Fitting a nanobody to a helical site on a Myb/SANT-like protein

A helical protein surface poses a mixed chemical problem. Its hydrocarbon patches favor burial, while the amides and carboxylates among them need new hydrogen-bond partners whenever a binder displaces their water. Here the surface belongs to a Myb/SANT-like domain-containing protein from Thalictrum thalictroides, and the binder is a nanobody. All structures and binding effects described here come from computation, not from experiment.

Target sequence: MSQRGTGFRPLEDQLLCEAYVLHSTDVVVGAYQKNDDMWKKIQTTFNHEAVDKNNLDHRTIKSLECRWDKISPAV

Starting nanobody: QVQLVESGGGLVQPGGSLRLSCAASRSVSDFLLTGWYRQAPGKERESVASHLGDDRIYYADSVKGRFTISRDNAKNTVYLQMNSLKPEDTAVYYCTTLDAKTRKLSWGQGTQVTVSS

In silico complex, binder last:
């Protein structure tokens, strides 16, 4: 799915939430370092599932963070 | 500030069944995600099954066709029906919720599932 007027596909939202749950509890470092390290792990997991397994487009950390802020079950 | 109480774990033979329950202290419809995750000793935590929003359900490839996630909104409870259990399903199973408004994760204490002959 291209960037044309849409953000993430439903599968991508699901993969993002799954990756977030897996990595958001691996807290060992300070707040700023934790957030950066967490999002690197989220991106790695997301792109493995999206790109390697589902032939979807690669997403940057910024793209994933921006989508994370906008995801809602009932917007 | 969500309390999650898991139950239903235990020891079972290969091919057996178990049903896990997770009672939440708030309405499960308040969550962006409710789900089950597991961790075996010495392994990374992995996804098992989850609800995203009202209609979207995820299953890990290793459990598709064997496990079924469901929920009972009247009881604020999420279930995991586990059929055709295998030794590789042995793990601590955690109930997890993601608050839709605050984005805060909550985890249960975990329930042990052991599949062994």
């Amino acid at each position: 799915m291209s960037q044309r007027g849409t953000g993430f596909r439903p599968l991508e939202d699901q993969l993002l939430c799954e990756a977030y749950v897996l990595h958001s509890t691996d807290v060992v470092v300070g707040a700023y370092q934790k957030n950066d390290d967490m999002w690197k792990k989220i991106q790695t997991t997301f792109n493995h599932e999206a790109v390697d397994k589902n032939n979807l487009d690669h997403r940057t950390i910024k793209s994933l963070e921006c989508r994370w802020d906008k995801i809602s079950p009932a917007v | 500030q969500v309390q999650l109480v898991e139950s239903g774990g235990g020891l079972v033979q290969p091919g057996g069944s178990l049903r896990l329950s997770c009672a939440a202290s708030r309405s499960v419809s308040d969550f962006l995600l409710t789900g089950w995750y597991r961790q075996a000793p010495g392994k990374e935590r992995e996804s098992v099954a989850s609800h995203l929003g009202d209609d979207r359900i995820y299953y890990a490839d290793s459990v598709k066709g064997r496990f079924t996630i469901s929920r009972d909104n009247a009881k604020n409870t999420v279930y995991l029906q586990m059929n055709s259990l295998k030794p590789e399903d042995t793990a601590v199973y955690y109930c997890t919720t993601l608050d839709a408004k605050t984005r805060k994760l909550s985890w249960g204490q975990g329930t042990q599932v052991t599949v062994s002959s």

Residues are numbered sequentially along each chain, without an antibody numbering scheme. At the outset, the nanobody's CDR2 loop lies along the target's Pro10 to Glu18, CDR1 meets target Cys17, Val21 and Ile71, and CDR3 reaches from target Tyr20 to Trp68 and Pro73. Framework residues contact target Glu18, Val21, Leu22 and Thr25. Each step makes substitutions in the working design, meaning the best nanobody so far, and is judged against it.

True or false: compared with the starting design, p.Leu52Phe with p.Tyr58Leu in CDR2 changes binding very little. False; predicted binding improves. Phe52 covers the same target residues as the leucine, Asp13, Gln14 and Cys17, with a broader, flatter surface. Leu58 keeps the tyrosine's contact with target Gln14 but trades Glu18 for Leu11, a natural partner for an aliphatic side chain. The binder's Leu33 also gains contact with Glu18. Closer nonpolar packing may explain the gain, though neither substitution can be credited alone. Both enter the working design.

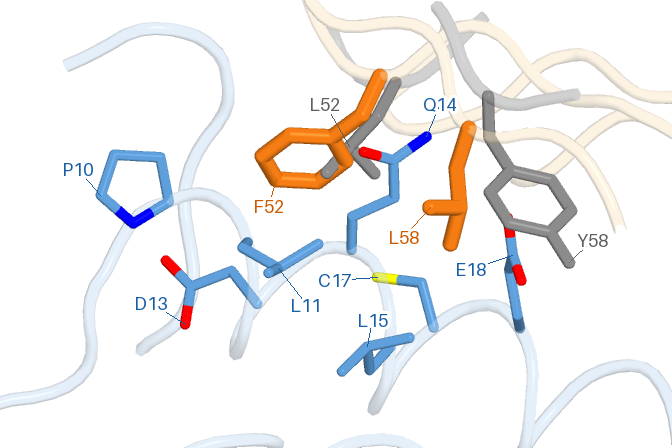
Substitutions p.Leu52Phe and p.Tyr58Leu beside target Leu11, Asp13, Gln14, Cys17 and Glu18, with old side chains in gray, new ones in orange and target residues in blue. Throughout, dashed lines are the polar contacts of just the one model drawn; the text counts only contacts that most of the models share.

Should we expect p.Arg56Thr in CDR2 and p.Arg103Lys in CDR3 to boost binding? No, expect essentially no change. Thr56 gives up the arginine's contacts with target Pro10 and Leu11 and hydrogen-bonds to Gln14. Lys103, still long and positive, keeps the bonds to the backbone of target Trp68 and Ile71 and adds one to that of Asp69. Meanwhile, the binder's Phe52 loses touch with Asp13 and Cys17. Gains and losses may cancel, and the working design stays.

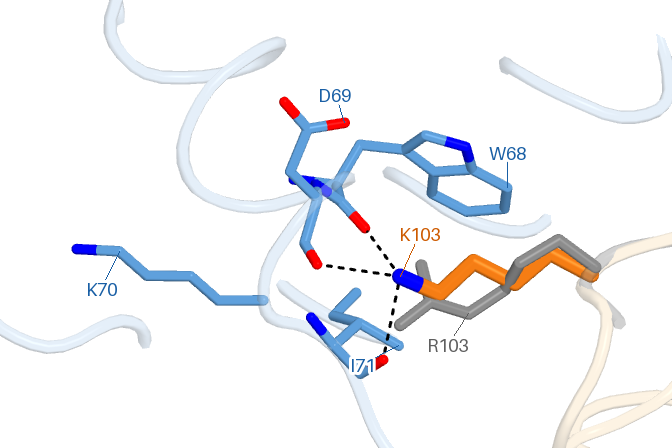
Substitution p.Arg103Lys with target Trp68, Asp69, Lys70 and Ile71.

Is the variant with p.Leu32Trp, p.Ser50Lys and p.Arg103Met an improvement? No, it is predicted to be much worse, and it is set aside. The model cannot place it reliably, so only the old contacts offer clues. Leu32 in CDR1 rests against target Ile71, Ser72 and Pro73, where tryptophan may be too bulky. Ser50 in CDR2 hydrogen-bonds to target Gln14 and Glu18, a short reach for lysine. Methionine cannot replace the side-chain hydrogen bonds of Arg103. Any of these could be responsible.

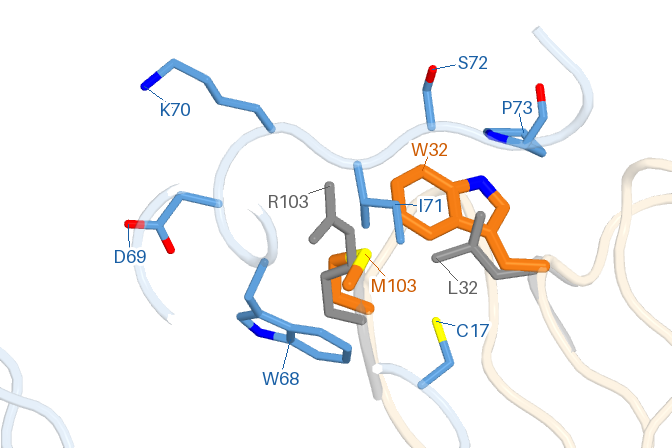
Substitutions p.Arg103Met and p.Leu32Trp, laid onto the earlier design's pose, near target Cys17, Trp68, Ile71 and Pro73.

True or false: p.Leu58Phe with p.Leu98Glu makes little difference to binding. False; predicted binding deteriorates sharply, and the pair is dropped. Again, no trustworthy arrangement of the complex emerges. Leu98 in CDR3 lies against target Cys17 and Trp68, and burying a carboxylate there would probably be costly. Phe58 also puts a large ring where leucine meets target Leu11 and Gln14.

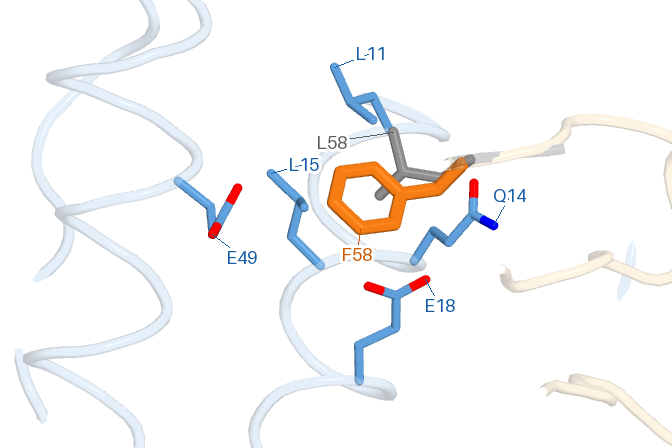
Substitution p.Leu58Phe, laid onto the earlier design's pose, beside target Leu11, Gln14, Leu15 and Glu18.

Should we expect p.Ser50Gly and p.Leu58Phe to strengthen binding? No, expect a decline. Glycine has no hydroxyl, and position 50 loses its hydrogen bonds to target Gln14 and Glu18. Phe58 leaves target Leu11 and Gln14 for Glu18, while the binder's Leu33 loses Cys17 and Glu18. Both polar and nonpolar contacts suffer, so the blame cannot be divided. Neither substitution is kept.

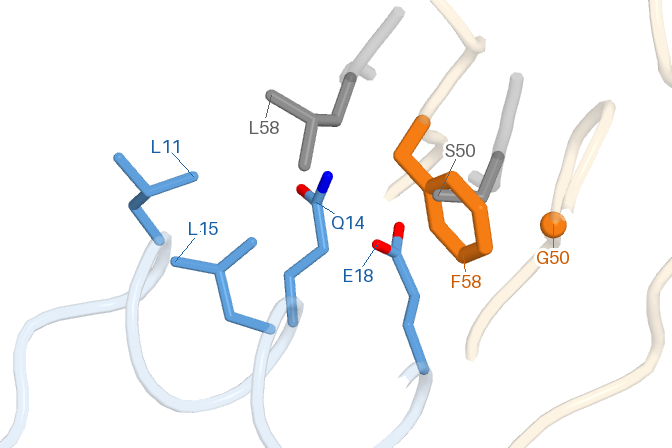
Substitutions p.Leu58Phe and p.Ser50Gly with target Leu11, Gln14, Leu15 and Glu18.

Is the variant with p.Arg56Asn and p.Leu58His an improvement over the working design? Yes, a predicted improvement. Asn56 exchanges the arginine's contacts with target Pro10 and Leu11 for a backbone hydrogen bond with Gln14. His58 keeps target Leu11 and Gln14, extends to Leu15 and hydrogen-bonds to Glu18. A compact ring with polar nitrogens plausibly suits this border between leucines and an acid. The binder's Tyr37 also gains a bond to the Glu18 backbone. Both substitutions are carried forward.

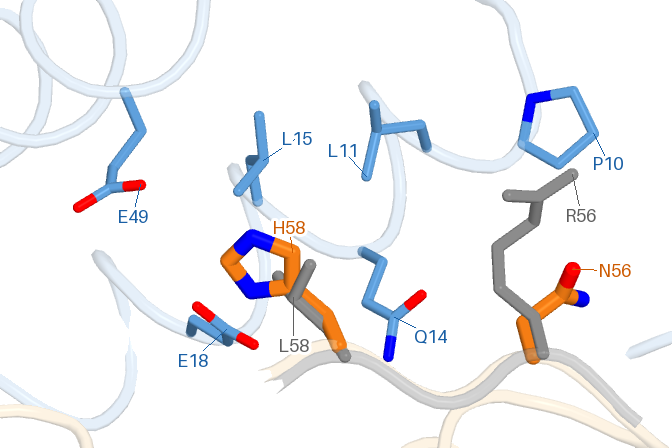
Substitutions p.Leu58His and p.Arg56Asn near target Pro10, Leu11, Gln14, Leu15 and Glu18.

True or false: p.Ile57Tyr with p.Leu98Asp leaves binding much as it is. False; predicted binding falls steeply, and the variant, which cannot be placed with confidence, is discarded. Ile57 in CDR2 only grazes target Gln14, whereas Leu98 lies against target Cys17 and Trp68. Both acids tried at position 98 accompany a collapse, suggesting that this patch needs a nonpolar partner, although neither is tested alone.

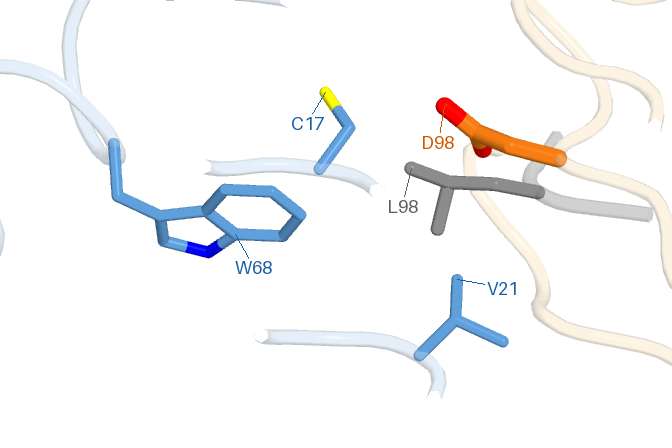
Substitution p.Leu98Asp, laid onto the earlier design's pose, with target Cys17, Val21 and Trp68.

Should we expect a boost from p.Ser50Asn and p.Asn56Thr? No, a decline is likely, and the working design stands. Asn50 still hydrogen-bonds to target Glu18 but no longer to Gln14, and Thr56 touches Gln14 without the former backbone bond. The binder's His58 gains a bond to Gln14 but loses Leu15. Since Thr56 appears earlier in a pair with no predicted cost, suspicion leans toward position 50, where an amide may fit less neatly than a hydroxyl.

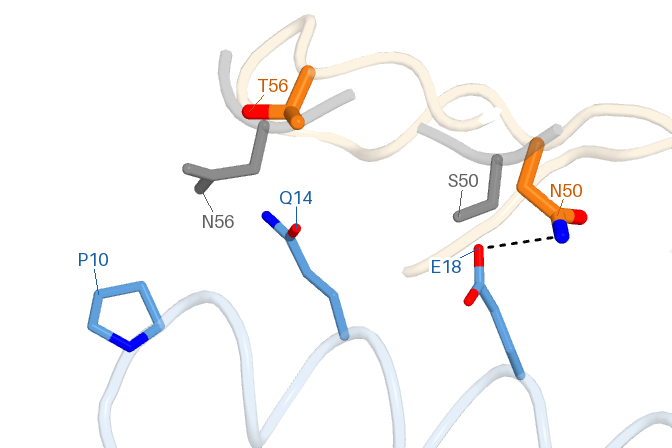
Substitutions p.Ser50Asn and p.Asn56Thr beside target Pro10, Gln14 and Glu18.

Is the variant with p.Ala100Leu and p.Arg103Glu, both in CDR3, an improvement? No, it is modelled as a setback and is not kept. Ala100 sits against target Pro73, but the larger leucine only brushes Ile71 and Pro73. Glu103 abandons target Trp68 and Ile71 and hydrogen-bonds to Ser72. Arginine can donate hydrogen bonds to backbone carbonyls and a carboxylate cannot, which may account for part of the decline.

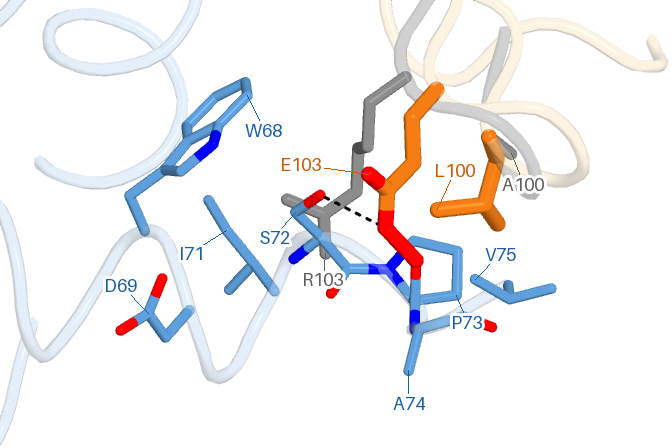
Substitutions p.Arg103Glu and p.Ala100Leu near target Trp68, Ile71, Ser72 and Pro73.

True or false: p.Leu33Ala in CDR1 with p.Asp54Gly in CDR2 hardly affects binding. False; predicted binding deteriorates, so both are dropped. Leu33 reaches target Cys17 and Glu18, while alanine makes no lasting contact. The binder's Ser50 also loses its bonds to Gln14, and Tyr37 its bond to the Glu18 backbone. Position 54 goes from no stable contact to a glancing one with target Val75. A gap left by the leucine is the likelier cause, though glycine may also loosen the loop.

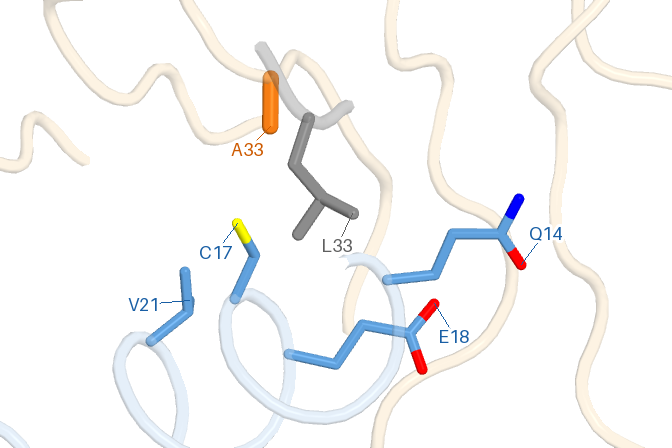
Substitution p.Leu33Ala with target Gln14, Cys17, Glu18 and Val21.

Should we expect p.Asn56Ser and p.Ile57Thr to boost binding? No, expect about the same. Ser56 hydrogen-bonds to target Gln14 in place of the asparagine's backbone bond, and Thr57 skims Gln14 as isoleucine does. The binder's Ser50 loses its bonds to Gln14, while Leu33 and Leu98 gain contact with target Val21 and Tyr20, respectively. This edge seems to tolerate small polar residues. The working design is unchanged.

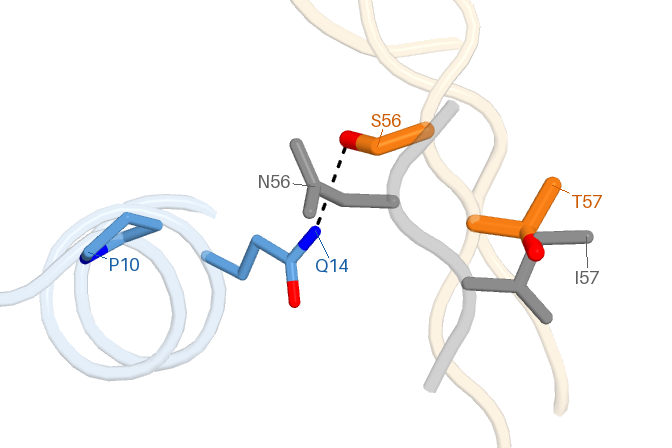
Substitutions p.Asn56Ser and p.Ile57Thr beside target Pro10 and Gln14.

Is the variant with p.Leu32Arg and p.Ala100Lys an improvement? No, the prediction is worse, and it is left behind. Arg32 keeps target Ile71 and bonds to its backbone but loses the leucine's contacts with Cys17 and Pro73. Lys100 trades Pro73 for a backbone hydrogen bond with target Ser72. The binder's Arg103 loses its Ile71 bond and forms a salt bridge with target Asp69. The new polar links apparently do not repay the lost nonpolar packing.

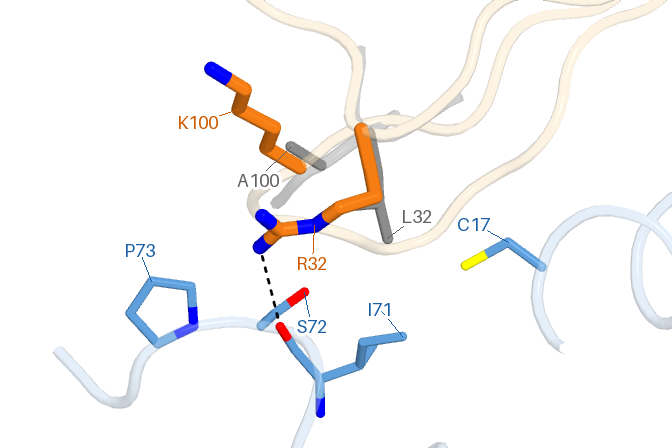
Substitutions p.Leu32Arg and p.Ala100Lys near target Cys17, Ile71, Ser72 and Pro73.

True or false: together, p.His58Leu, p.Arg103Lys and p.Leu105Val change binding very little. False; predicted binding improves, and all three join the working design. Leu58 keeps target Leu11, Gln14 and Leu15 but gives up Glu18. Lys103 retains its packing and backbone bond at target Trp68 while losing the bond to Ile71. In CDR3, the shorter Val105 meets target Tyr20 and Val21 just as leucine does. The contacts do not explain this gain, but they suggest that the histidine's bond to Glu18 is dispensable.

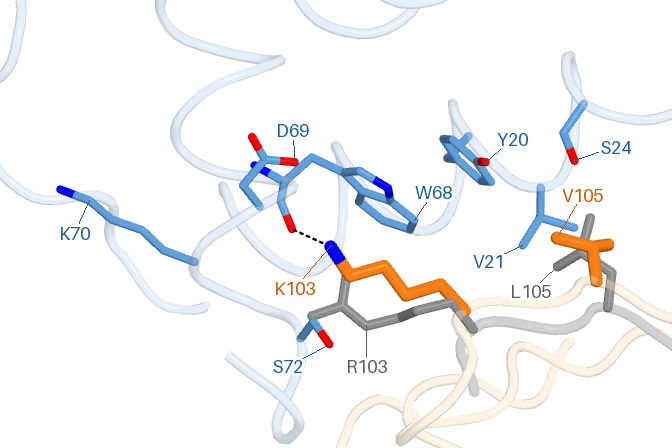
Substitutions p.Arg103Lys and p.Leu105Val with target Tyr20, Val21, Ser24 and Trp68.

Should we expect p.Lys101Arg and p.Lys104Ala in CDR3 to help binding? No, little change is predicted. Neither position holds a persistent contact with the target before or after, which probably explains why even removing a charge matters so little. Both lysines stay.

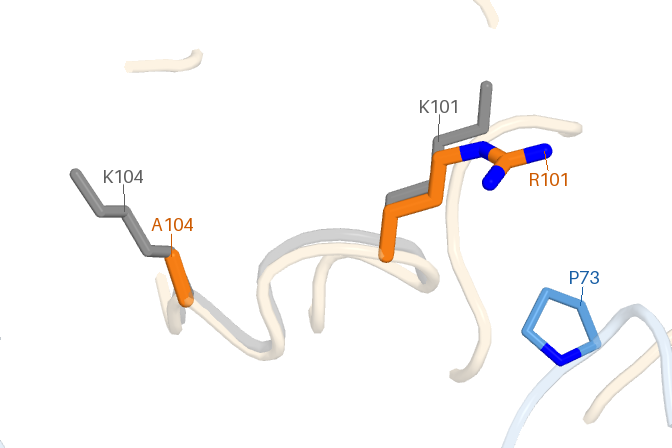
Substitution p.Lys101Arg with target Pro73.

Is the variant with p.Leu32Phe, p.Phe52Val and p.Ala100Val an improvement? No, it is predicted to be far worse and is rejected. Val52 keeps only target Gln14, uncovering Asp13 and Cys17, and the binder's Ser50 and Asn56 lose their bonds to Gln14. Phe32 holds target Cys17 but loses Ile71, while Val100 still meets Pro73. Valine may be too short to support CDR2 against the helix, though the other substitutions could contribute.

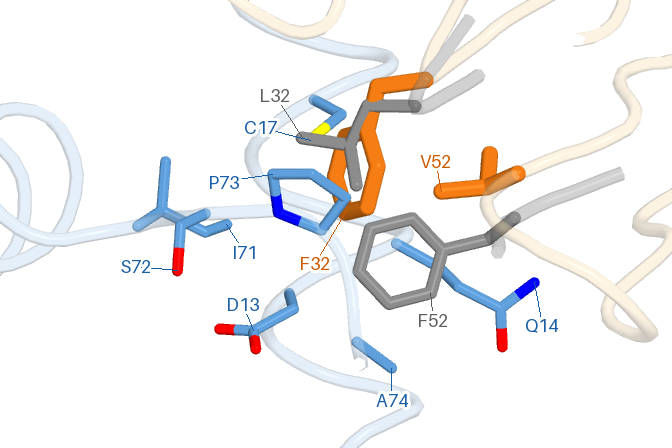
Substitutions p.Phe52Val and p.Leu32Phe near target Asp13, Gln14, Cys17 and Ile71.

True or false: combining p.Leu32Phe, p.Leu33Met and p.Leu58Trp has little effect on binding. False; predicted binding drops markedly, and none is retained. Phe32 this time keeps target Cys17 and Ile71 and adds Pro73, while Met33 keeps Cys17 and trades Glu18 for Val21. Trp58 holds target Leu15 but leaves Leu11 and Gln14 for Glu18, and the binder's Ser50 loses its bonds to Gln14. Like tyrosine and phenylalanine at position 58, tryptophan misses Leu11, hinting that large rings sit poorly here.

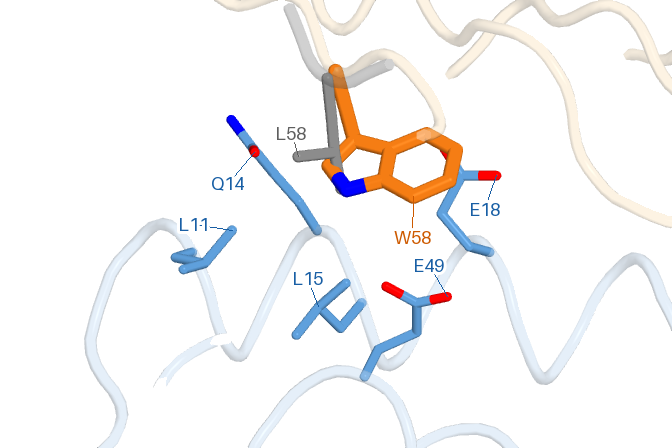
Substitution p.Leu58Trp beside target Leu11, Gln14, Leu15 and Glu18.

Should we expect p.Gly53Pro in CDR2 with p.Lys101Arg to boost binding? No, expect no real change, so the working design remains. Neither position engages the target steadily in either form. Nearby, the binder's Leu33 and Leu98 gain target Val21, while Leu32 loses Cys17 and Ser50 loses its bonds to Gln14. Those Ser50 bonds can thus disappear without a predicted penalty.

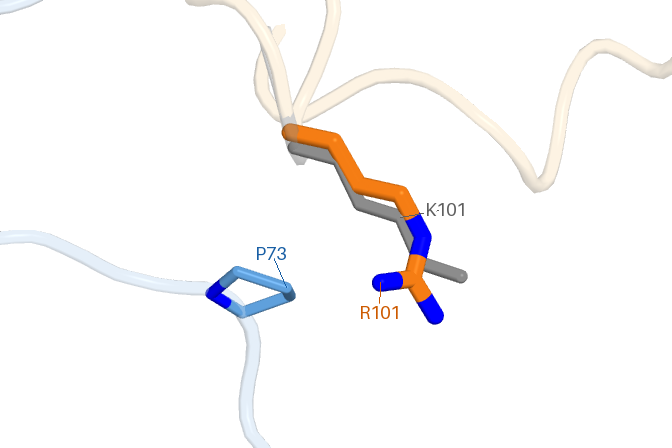
Substitution p.Lys101Arg with target Pro73.

Is the variant with p.Val28Leu in CDR1 and p.Lys101Arg an improvement? No, it is computed to be on par and is not adopted. Both substitutions preserve the side chain's character at positions with no sustained target contact, so a neutral result is unsurprising.

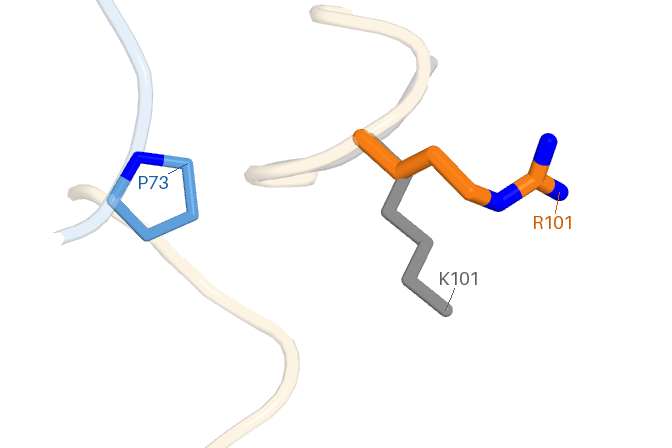
Substitution p.Lys101Arg near target Pro73.

The best design overall is the one formed by p.His58Leu, p.Arg103Lys and p.Leu105Val. Relative to the start, it carries p.Leu52Phe, p.Arg56Asn, p.Tyr58Leu, p.Arg103Lys and p.Leu105Val. Its predicted binding is far better, and its interface is modelled with confidence.

Final nanobody: QVQLVESGGGLVQPGGSLRLSCAASRSVSDFLLTGWYRQAPGKERESVASHFGDDNILYADSVKGRFTISRDNAKNTVYLQMNSLKPEDTAVYYCTTLDAKTKKVSWGQGTQVTVSS

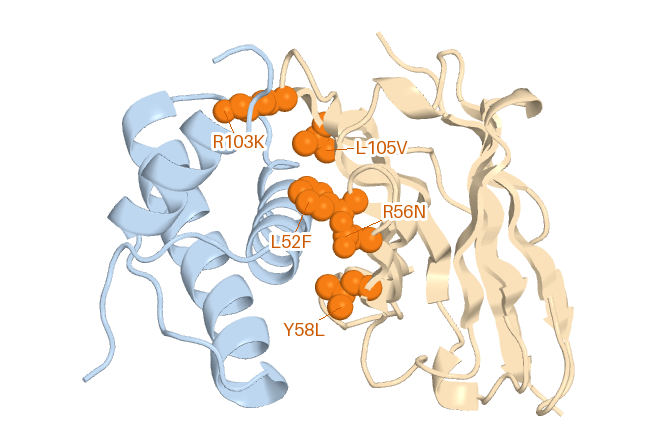
The whole final complex, with the target in pale blue, the binder in pale orange and side chains that differ from the start as orange spheres.

What does this target want from a binder? Because the substitutions come in groups, each preference is an inference. Along the helix bearing target Gln14 and Glu18, the predictions favor phenylalanine at binder position 52, leucine or histidine at 58 reaching target Leu11 and Leu15, serine at 50 bonding to Glu18, and a small polar residue at 56. Around target Cys17, Trp68 and Ile71, they favor leucines at binder positions 32, 33 and 98. Alanine at 100 suits target Pro73, an aliphatic residue at 105 suits Tyr20 and Val21, and lysine or arginine at 103 supplies a donor for the Trp68 backbone. The binder's framework residues Tyr37, Arg45, Ser47 and Trp107 complete the interface, though they are never varied.

The predictions disfavor acids at binder positions 98 and 103, large rings at 32 and 58, long charged side chains at 32 and 100, short ones at 33 and 52, and every replacement tried for Ser50. Changes at 28, 53, 101 and 104 offer little. Overall, they favor well-sized nonpolar side chains with a few well-placed hydrogen bonds.